User: The target is the OLD protein-like TOPRIM domain-containing protein from Pseudomonadota.

Target sequence: MGDGGKKLFADIDATLASRRGCLFRRIRSYPILVEGDTEHAAFLATIIERQHELADKVTIVRARGKGILLSLVSVLKHFQMDFGIVHDSDAPYNSKGGNNSMWSLNSSIRNAIASARDSGITVRHKVSIPDFERFLGGEEESKDKPLMAYLAILDNAYLGIVVQNMLNDLVYGENHHPFGSGEGETIAQYEILLREKVISWAENNGLSENIKFKGLA

Starting minibinder: MSIEELRKYLSPEQAIIFVEFARDLIRTGLIRNREDFMRYVNLLRELLPEVEFNLTPEDYEKFKKEVE

Here is the predicted structure of the unmutated complex.
């Protein structure tokens, strides 16, 4: 690298250092990636009704798809931005008992998060088991899920506190992993633990024989 | 994860989501100027090569106004 290249590289390094300090101190809001409109509505309801100070501190980013989260994480990694992310685990199997492609994305998202963390950014990760609506205590096939989530937060203080706790974990949480400190550190451990938690949820909800959780025998 | 692997989970119809994400990035302060905006646009062109993103540095000013 010639002298001109060394100066350019030094200028780039100074710019990156300034951006990092500037981003941390001049960032208007902290991004929270959510999978869909239901999470977005629930978090907005909670901020509006119970946690006003987050209105200026967070930007809720709707991925509108689990696969798109991979790309959004990659973009945030590129810009070296700390973020929160929440997504559904989904069920291990599809309605025919075969592999569910949405389940396979769990490992891909975990890998994308690990890559971002390896680059030096903080990622706070939560997973809704099996999905956000069930986390809120709703049924799988409800209509107008975003509106129903919003109304549920308004009408149920306990549920509002539960969502508020999730928001606080995503913004301030000291445990950056979705389960316990140190749990699921490898991809294999993460996949096993995630499957165990989903199967346990299914058992506790009388769904052990449901094809989406049992699969083809 | 490589750009090619990310493309497996993307379709051209989803381009609007990434355009909306630009506004989010401006709101967070990550996209601060035209140069930052065009770095993002170039990344989009790698992610969705089938989509023609007709976004120019001037479009940053339009997006900035929309964000408030």
């Amino acid at each position: 690298m010639g002298d001109g290249g060394k100066k350019l590289f030094a200028d780039i390094d100074a710019t990156l250092a300034s951006r990092r300090g500037c981003l941390f101190r001049r960032i208007r809001s902290y991004p929270i990636l959510v999978e869909g409109d239901t999470e977005h509505a629930a978090f907005l309801a909670t901020i509006i009704e119970r946690q006003h100070e987050l209105a200026d501190k967070v930007t809720i980013v709707r991925a509108r798809g689990k696969g798109i989260l991979l790309s959004l994480v990659s973009v945030l990694k590129h810009f070296q931005m700390d973020f929160g992310i929440v997504h559904d685990s989904d069920a291990p199997y599809n309605s025919k008992g075969g592999n569910n492609s949405m389940w396979s994305l769990n490992s891909s998202i975990r890998n994308a998060i690990a890559s971002a963390r390896d680059s030096g950014i903080t990622v706070r990760h939560k997973v809704s088991i099996p999905d956000f609506e069930r986390f809120l205590g709703g049924e799988e096939e409800s209509k107008d899920k975003p509106l129903m989530a919003y109304l549920a937060i308004l009408d149920n203080a306990y549920l509002g506190i539960v969502v508020q706790n999730m928001l606080n974990d995503l913004v301030y949480g000291e445990n950056h992993h979705p389960f316990g400190s140190g749990e699921g550190e490898t991809i294999a451990q993460y996949e096993i633990l995630l499957r165990e938690k989903v199967i346990s949820w299914a058992e506790n909800n009388g769904l052990s024989e449901n094809i989406k959780f049992k699969g083809l025998a | 994860m490589s750009i090619e692997e990310l493309r497996k989970y993307l379709s051209p119809e989803q381009a609007i989501i990434f355009v909306e994400f630009a506004r989010d990035l401006i709101r967070t302060g990550l996209i601060r100027n035209r140069e930052d905006f065009m770095r993002y646009v170039n990344l989009l062109r790698e992610l969705l090569p089938e989509v023609e993103f007709n976004l120019t540095p001037e479009d940053y000013e339009k997006f900035k106004k929309e964000v408030e």

Reply: All structures and outcomes here are computed predictions rather than measurements, and real binding may differ.

User: The first mutant changes the binder's tyrosine 9 to serine and leucine 43 to methionine. Tyr9 touches target Gly67, Leu70 and Leu105; Leu43 touches target Val75 and His78. Does it gain or lose affinity?

Reply: It loses predicted affinity, so the starting design stays. No reliable binding pose emerges, perhaps because serine cannot replace the ring's packing.

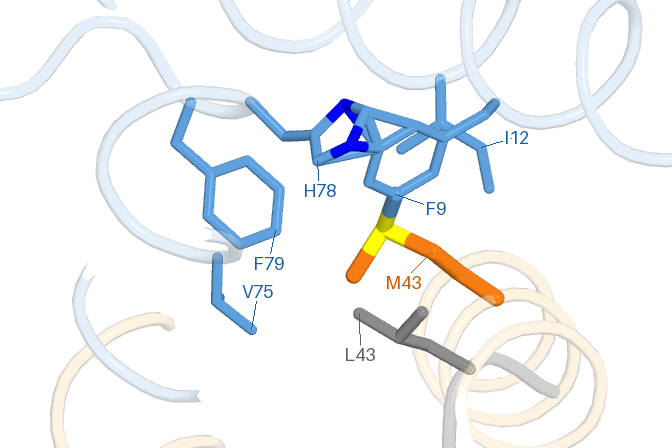
Leucine 43 to methionine near target Val75, His78 and Phe79, with the old side chain gray, the new orange and the target blue. The close-ups each come from a single predicted structure, whose polar contacts are dashed; the description keeps to bonds found in a majority of the models.

User: Any penalty from leucine 25 to phenylalanine with arginine 32 to tyrosine? Leu25 grazes target Val75, Leu76 and Phe79; Arg32 has no lasting contact.

Reply: None; the prediction is a large bonus, and both edits carry forward. Phe25 rests against target Leu72 and Val75, and Tyr32 against target Arg25 and Arg26. Phenylalanine probably fills the hydrophobic patch better, though neither edit is tested alone.

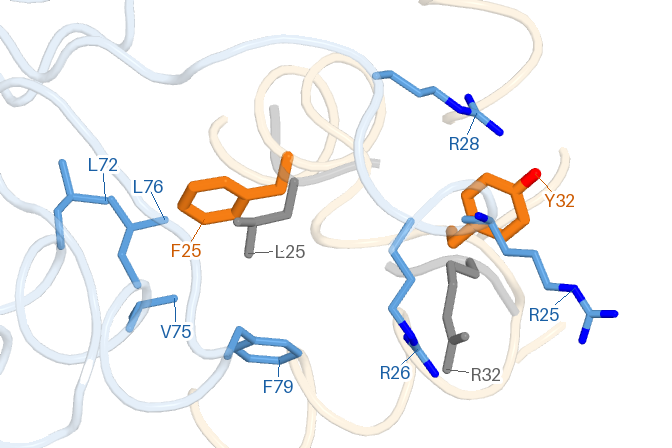
Leucine 25 to phenylalanine and arginine 32 to tyrosine, with target Arg25, Arg26, Leu72 and Val75.

User: True or false: arginine 27 to lysine with glutamate 50 to aspartate strengthens binding. Arg27 makes a backbone hydrogen bond to target Ser29 and touches target Thr59; Glu50 has no steady partner.

Reply: True, predicted binding improves, and both edits stay. Contacts at these positions are unchanged, leaving the gain unexplained.

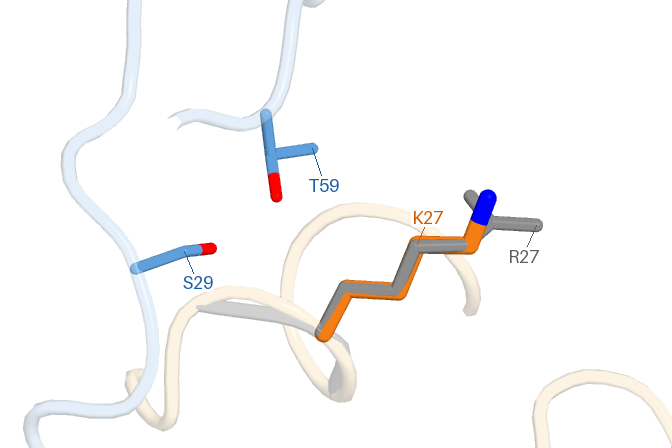
Arginine 27 to lysine beside target Ser29 and Thr59.

User: Stronger or weaker with glutamine 14 to serine and phenylalanine 18 to leucine? Both second-helix residues touch target Ile68, and Phe18 also meets target Ser71.

Reply: Much weaker, as modelled. Both replacements only brush Ile68, suggesting they are too small to cover it.

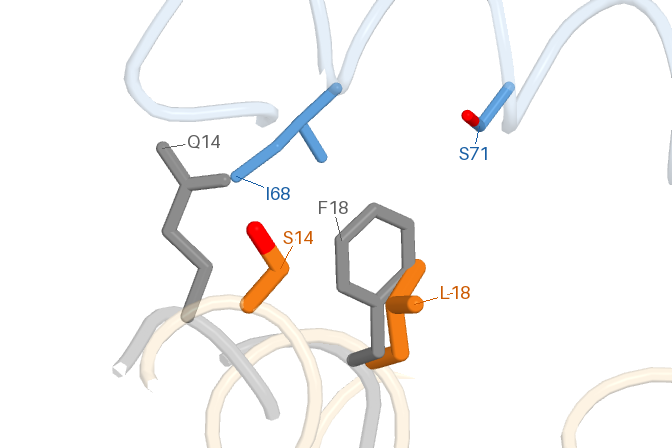
Glutamine 14 to serine and phenylalanine 18 to leucine, with target Ile68 and Ser71.

User: Take tyrosine 9 to lysine and threonine 28 to serine. Tyr9 covers target Gly67, Leu70 and Leu105; Thr28 contacts target Pro31, Thr59 and Met81 and pairs backbones with target Arg28 and Ser29. Is this a stronger or weaker binder than the best design so far?

Reply: A far weaker one is predicted, with no dependable pose. Losing the aromatic ring and threonine's methyl group may remove useful packing.

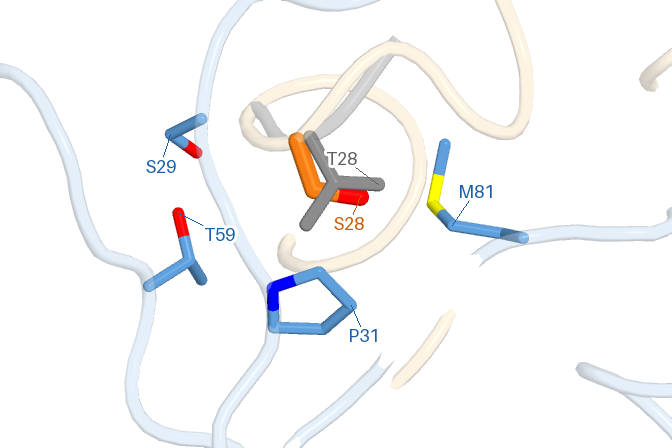
Threonine 28 to serine, overlaid on the earlier pose, with target Ser29, Pro31, Thr59 and Met81.

User: Which way does binding move with aspartate 24 to lysine and glutamate 68 to glutamine? Asp24 lies against target Thr59 and Val61; the terminal Glu68 has no stable contact.

Reply: Sharply downward in the prediction, with no convincing pose. Lysine may be too long for that spot, though its effect is not isolated.

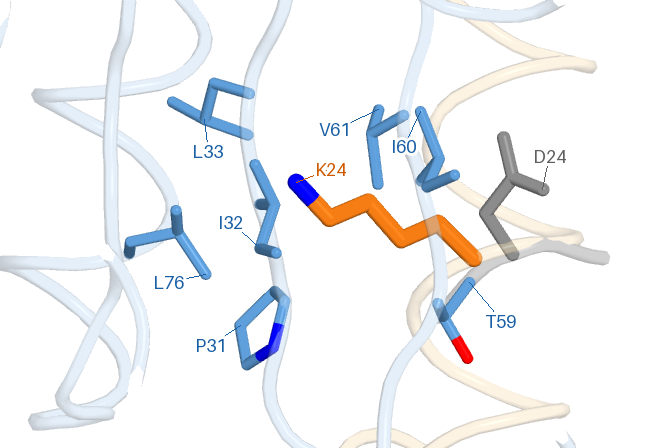
Aspartate 24 to lysine, overlaid on the earlier pose, near target Thr59 and Val61.

User: Does leucine 10 to serine with aspartate 24 to asparagine gain or lose affinity? Leu10 touches target Ile68 and Ser71, and Asp24 target Thr59 and Val61.

Reply: It loses much of its predicted affinity, and its placement becomes uncertain. Serine probably gives up hydrophobic contact, and aspartate's charge may matter too.

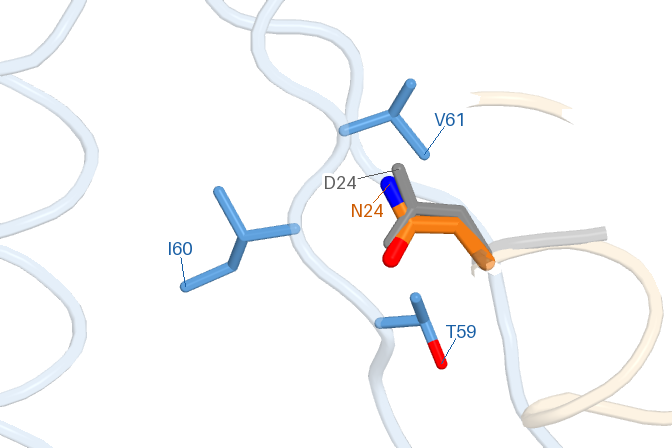
Aspartate 24 to asparagine, overlaid on the earlier pose, with target Thr59, Ile60 and Val61.

User: Any penalty from tyrosine 32 to lysine and aspartate 36 to glutamate? Tyr32 lies along target Arg25, Arg26 and Arg28; Asp36 skims target Phe79.

Reply: Yes, a large computed penalty. Glu36 still only skims Phe79, while Lys32 sits near the like-charged target Arg28. Whether that proximity causes the loss is unclear.

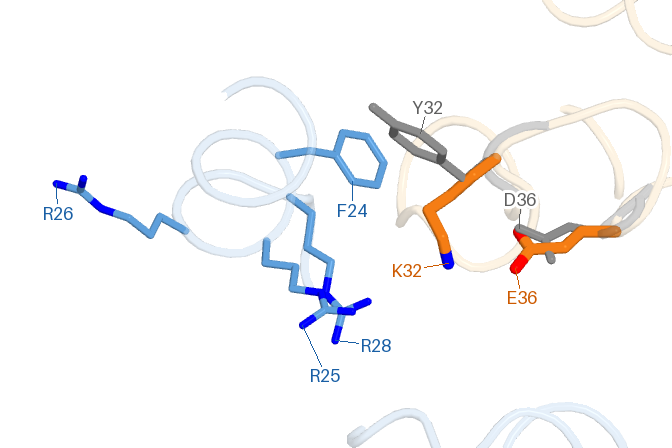
Tyrosine 32 to lysine and aspartate 36 to glutamate, with target Arg25, Arg26 and Arg28.

User: True or false: phenylalanine 21 to asparagine with tyrosine 32 to arginine strengthens binding. Phe21 contacts target Val61, Arg62, Ala63, Ile68 and Leu72; Tyr32 contacts those same target arginines, 25, 26 and 28.

Reply: True, modelled binding improves, making this the best design so far. Asn21 hydrogen-bonds to the backbone of target Arg62 and still touches Leu72. Arg32 leans on target Arg28 despite their like charges. Satisfying a backbone polar group plausibly offsets the lost ring, but either edit could contribute.

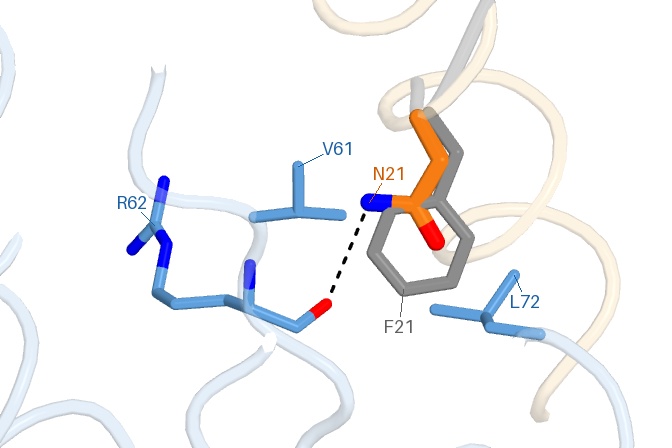
Phenylalanine 21 to asparagine, the old binder overlaid on the new pose, with target Val61, Arg62 and Leu72.

User: Stronger or weaker with tyrosine 9 to isoleucine and phenylalanine 18 to tryptophan? Tyr9 now touches target Leu105, and Phe18 target Ile68, Ser71 and Leu72.

Reply: Far weaker by prediction, with no trustworthy pose. Tryptophan may be too bulky where phenylalanine fits, and losing Tyr9 could also hurt.

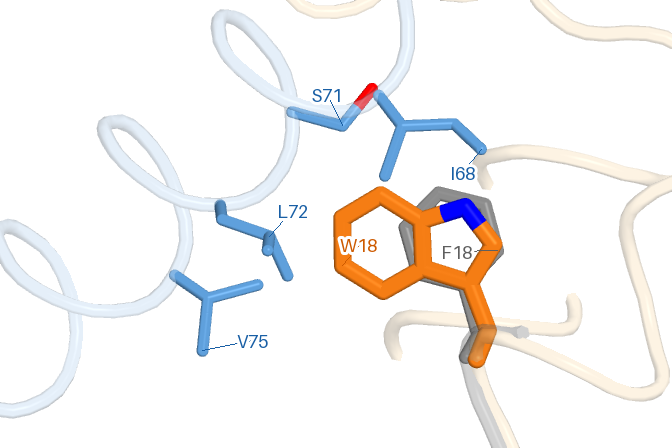
Phenylalanine 18 to tryptophan, overlaid on the earlier pose, with target Ile68, Ser71 and Leu72.

User: Do leucine 30 to isoleucine and leucine 47 to glutamine make a stronger or weaker binder? Leu30 nestles among target Val75, Leu76, Phe79 and Met81; Leu47 meets target Ser71.

Reply: A much weaker one is expected. Gln47 hydrogen-bonds to target Ser71 and Ser74, but Ile30 loses Val75 and Leu76, and binder Lys27 loses a hydrogen bond to target Ser29. Isoleucine's earlier branching may shorten its reach.

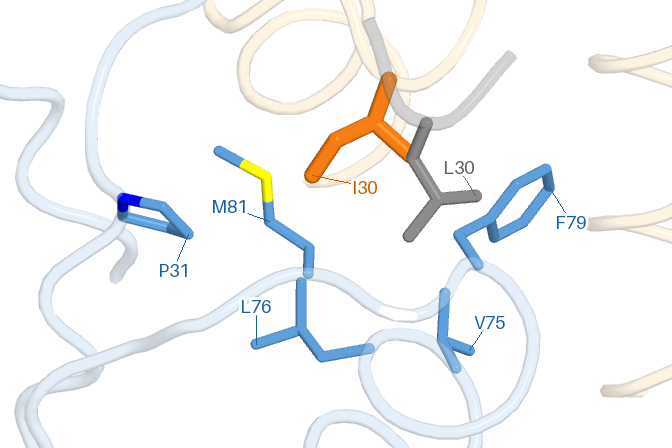
Leucine 30 to isoleucine among target Val75, Leu76, Phe79 and Met81.

User: Which way do phenylalanine 18 to asparagine and threonine 28 to tyrosine move binding? Phe18 covers target Ile68, Ser71 and Leu72; Thr28 contacts target Ser29, Pro31, Thr59 and Met81.

Reply: Steeply downward, as computed, and the pose is unresolved. Asparagine likely sacrifices hydrophobic packing, while tyrosine may overfill threonine's niche.

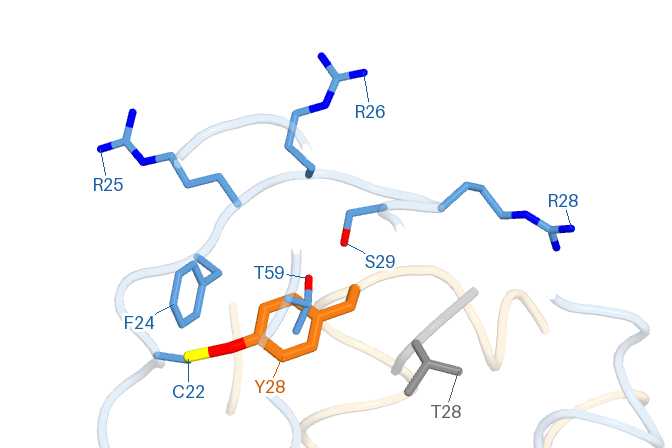
Threonine 28 to tyrosine, with target Arg28, Ser29 and Thr59.

User: Is affinity gained or lost with glutamate 20 to aspartate and leucine 47 to glutamine? Glu20 forms a salt bridge with target Arg64; Leu47 touches target Ser71.

Reply: Predicted affinity falls greatly. The salt bridge survives and Gln47 again bonds to target Ser71 and Ser74, but binder Gln14 leaves target Ile68 and Lys27 loses a bond to target Ser29. The new polar contacts apparently cannot compensate.

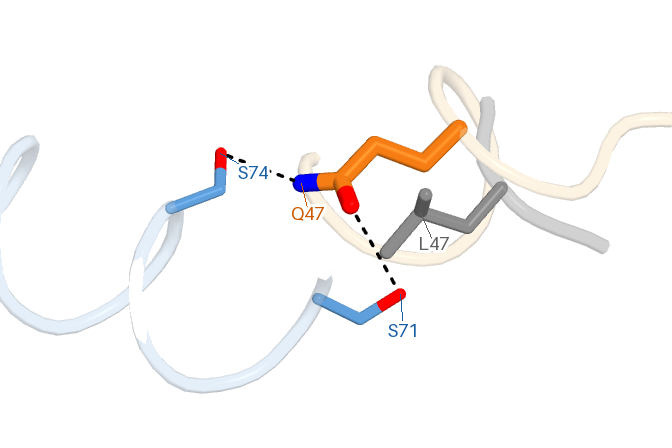
Leucine 47 to glutamine beside target Ser71 and Ser74.

User: Any penalty from leucine 10 to glycine with leucine 30 to isoleucine? Leu10 touches target Gly67 and Ile68, and Leu30 target Val75, Leu76, Phe79 and Met81.

Reply: Yes, a heavy predicted one. The binder shifts, Gly10 holds no contact, Ile30 again misses Val75 and Leu76, and the first helix releases target Leu70 and Leu105. Both loop leucines probably act as anchors.

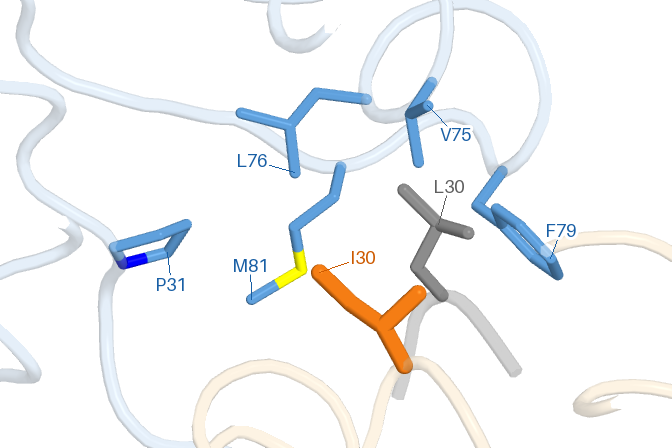
Leucine 30 to isoleucine, with target Pro31, Val75, Leu76, Phe79 and Met81.

User: True or false: leucine 6 to aspartate with glycine 29 to asparagine strengthens binding. Leu6 rests on target Leu70 and Ser71; Gly29 grazes target Arg28 and Met81.

Reply: False; expected binding is far weaker, with no settled pose. A charge beside Leu70 is probably costly, and the binder's loop may need glycine's flexibility.

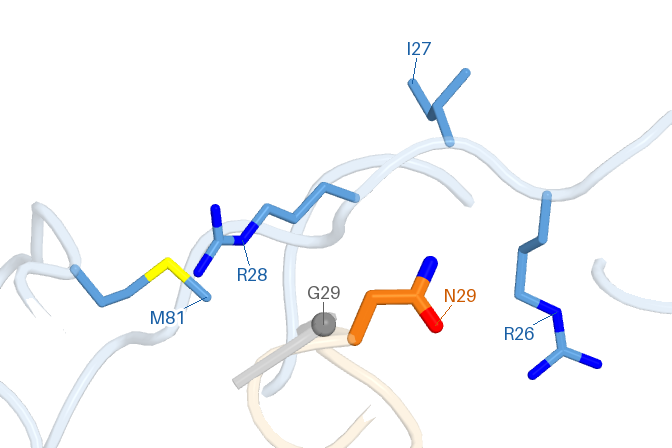
Glycine 29 to asparagine near target Arg28 and Met81.

User: Stronger or weaker with lysine 27 to arginine and leucine 48 to valine? Lys27 pairs backbones with target Ser29 and touches target Thr59; Leu48 has no regular target contact.

Reply: Much weaker in the prediction. Arg27 keeps Thr59 and a hydrogen bond to Ser29 but loses the backbone pairing, and Val48 stays unengaged. Binder Ile17 loses target Ile68, and binder Arg39 its hydrogen bond to target His78. Either edit might alter how the binder seats.

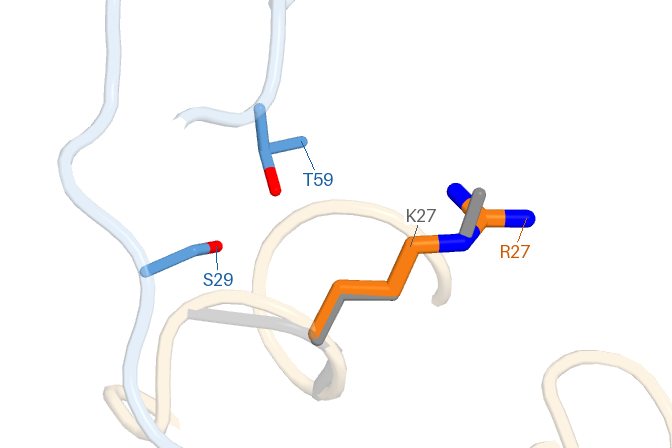
Lysine 27 to arginine, the old binder overlaid on the new pose, with target Ser29 and Thr59.

User: Which design is best overall?

Reply: This one, predicted to bind far better than the start: MSIEELRKYLSPEQAIIFVENARDFIKTGLIRNREDFMRYVNLLRELLPDVEFNLTPEDYEKFKKEVE

It carries phenylalanine 21 to asparagine, leucine 25 to phenylalanine, arginine 27 to lysine and glutamate 50 to aspartate. Position 32 is back to arginine.

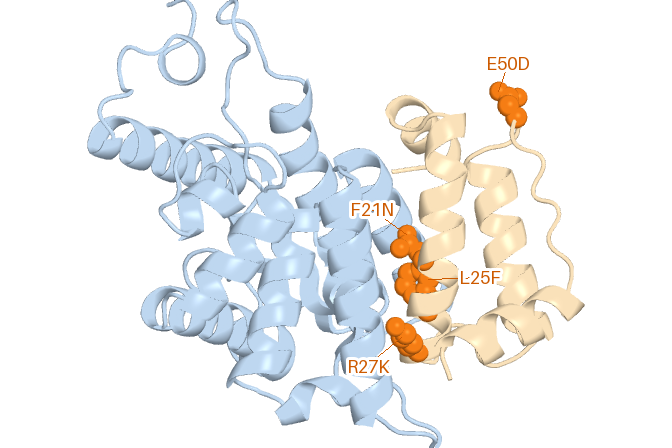
The final complex, target pale blue and binder pale orange, with side chains that differ from the start as orange spheres.

User: What does this target want from a binder?

Reply: The predictions favor well-fitted hydrophobic side chains along the target helix from Gly67 to Phe79: phenylalanines at binder positions 18 and 25 and leucines at 6, 10, 30, 43 and 47, with Tyr9 reaching target Leu105. Alongside, they favor polar residues: Glu20 for target Arg64, Asn21 for the Arg62 backbone, and Asp24, Lys27 and a compact Thr28 around target Ser29 and Thr59.

They disfavor shrinking the hydrophobic anchors or making them polar, resizing positions 18 and 28, replacing Asp24, and isoleucine at 30. Since the edits all come in pairs, each single-position preference remains an inference.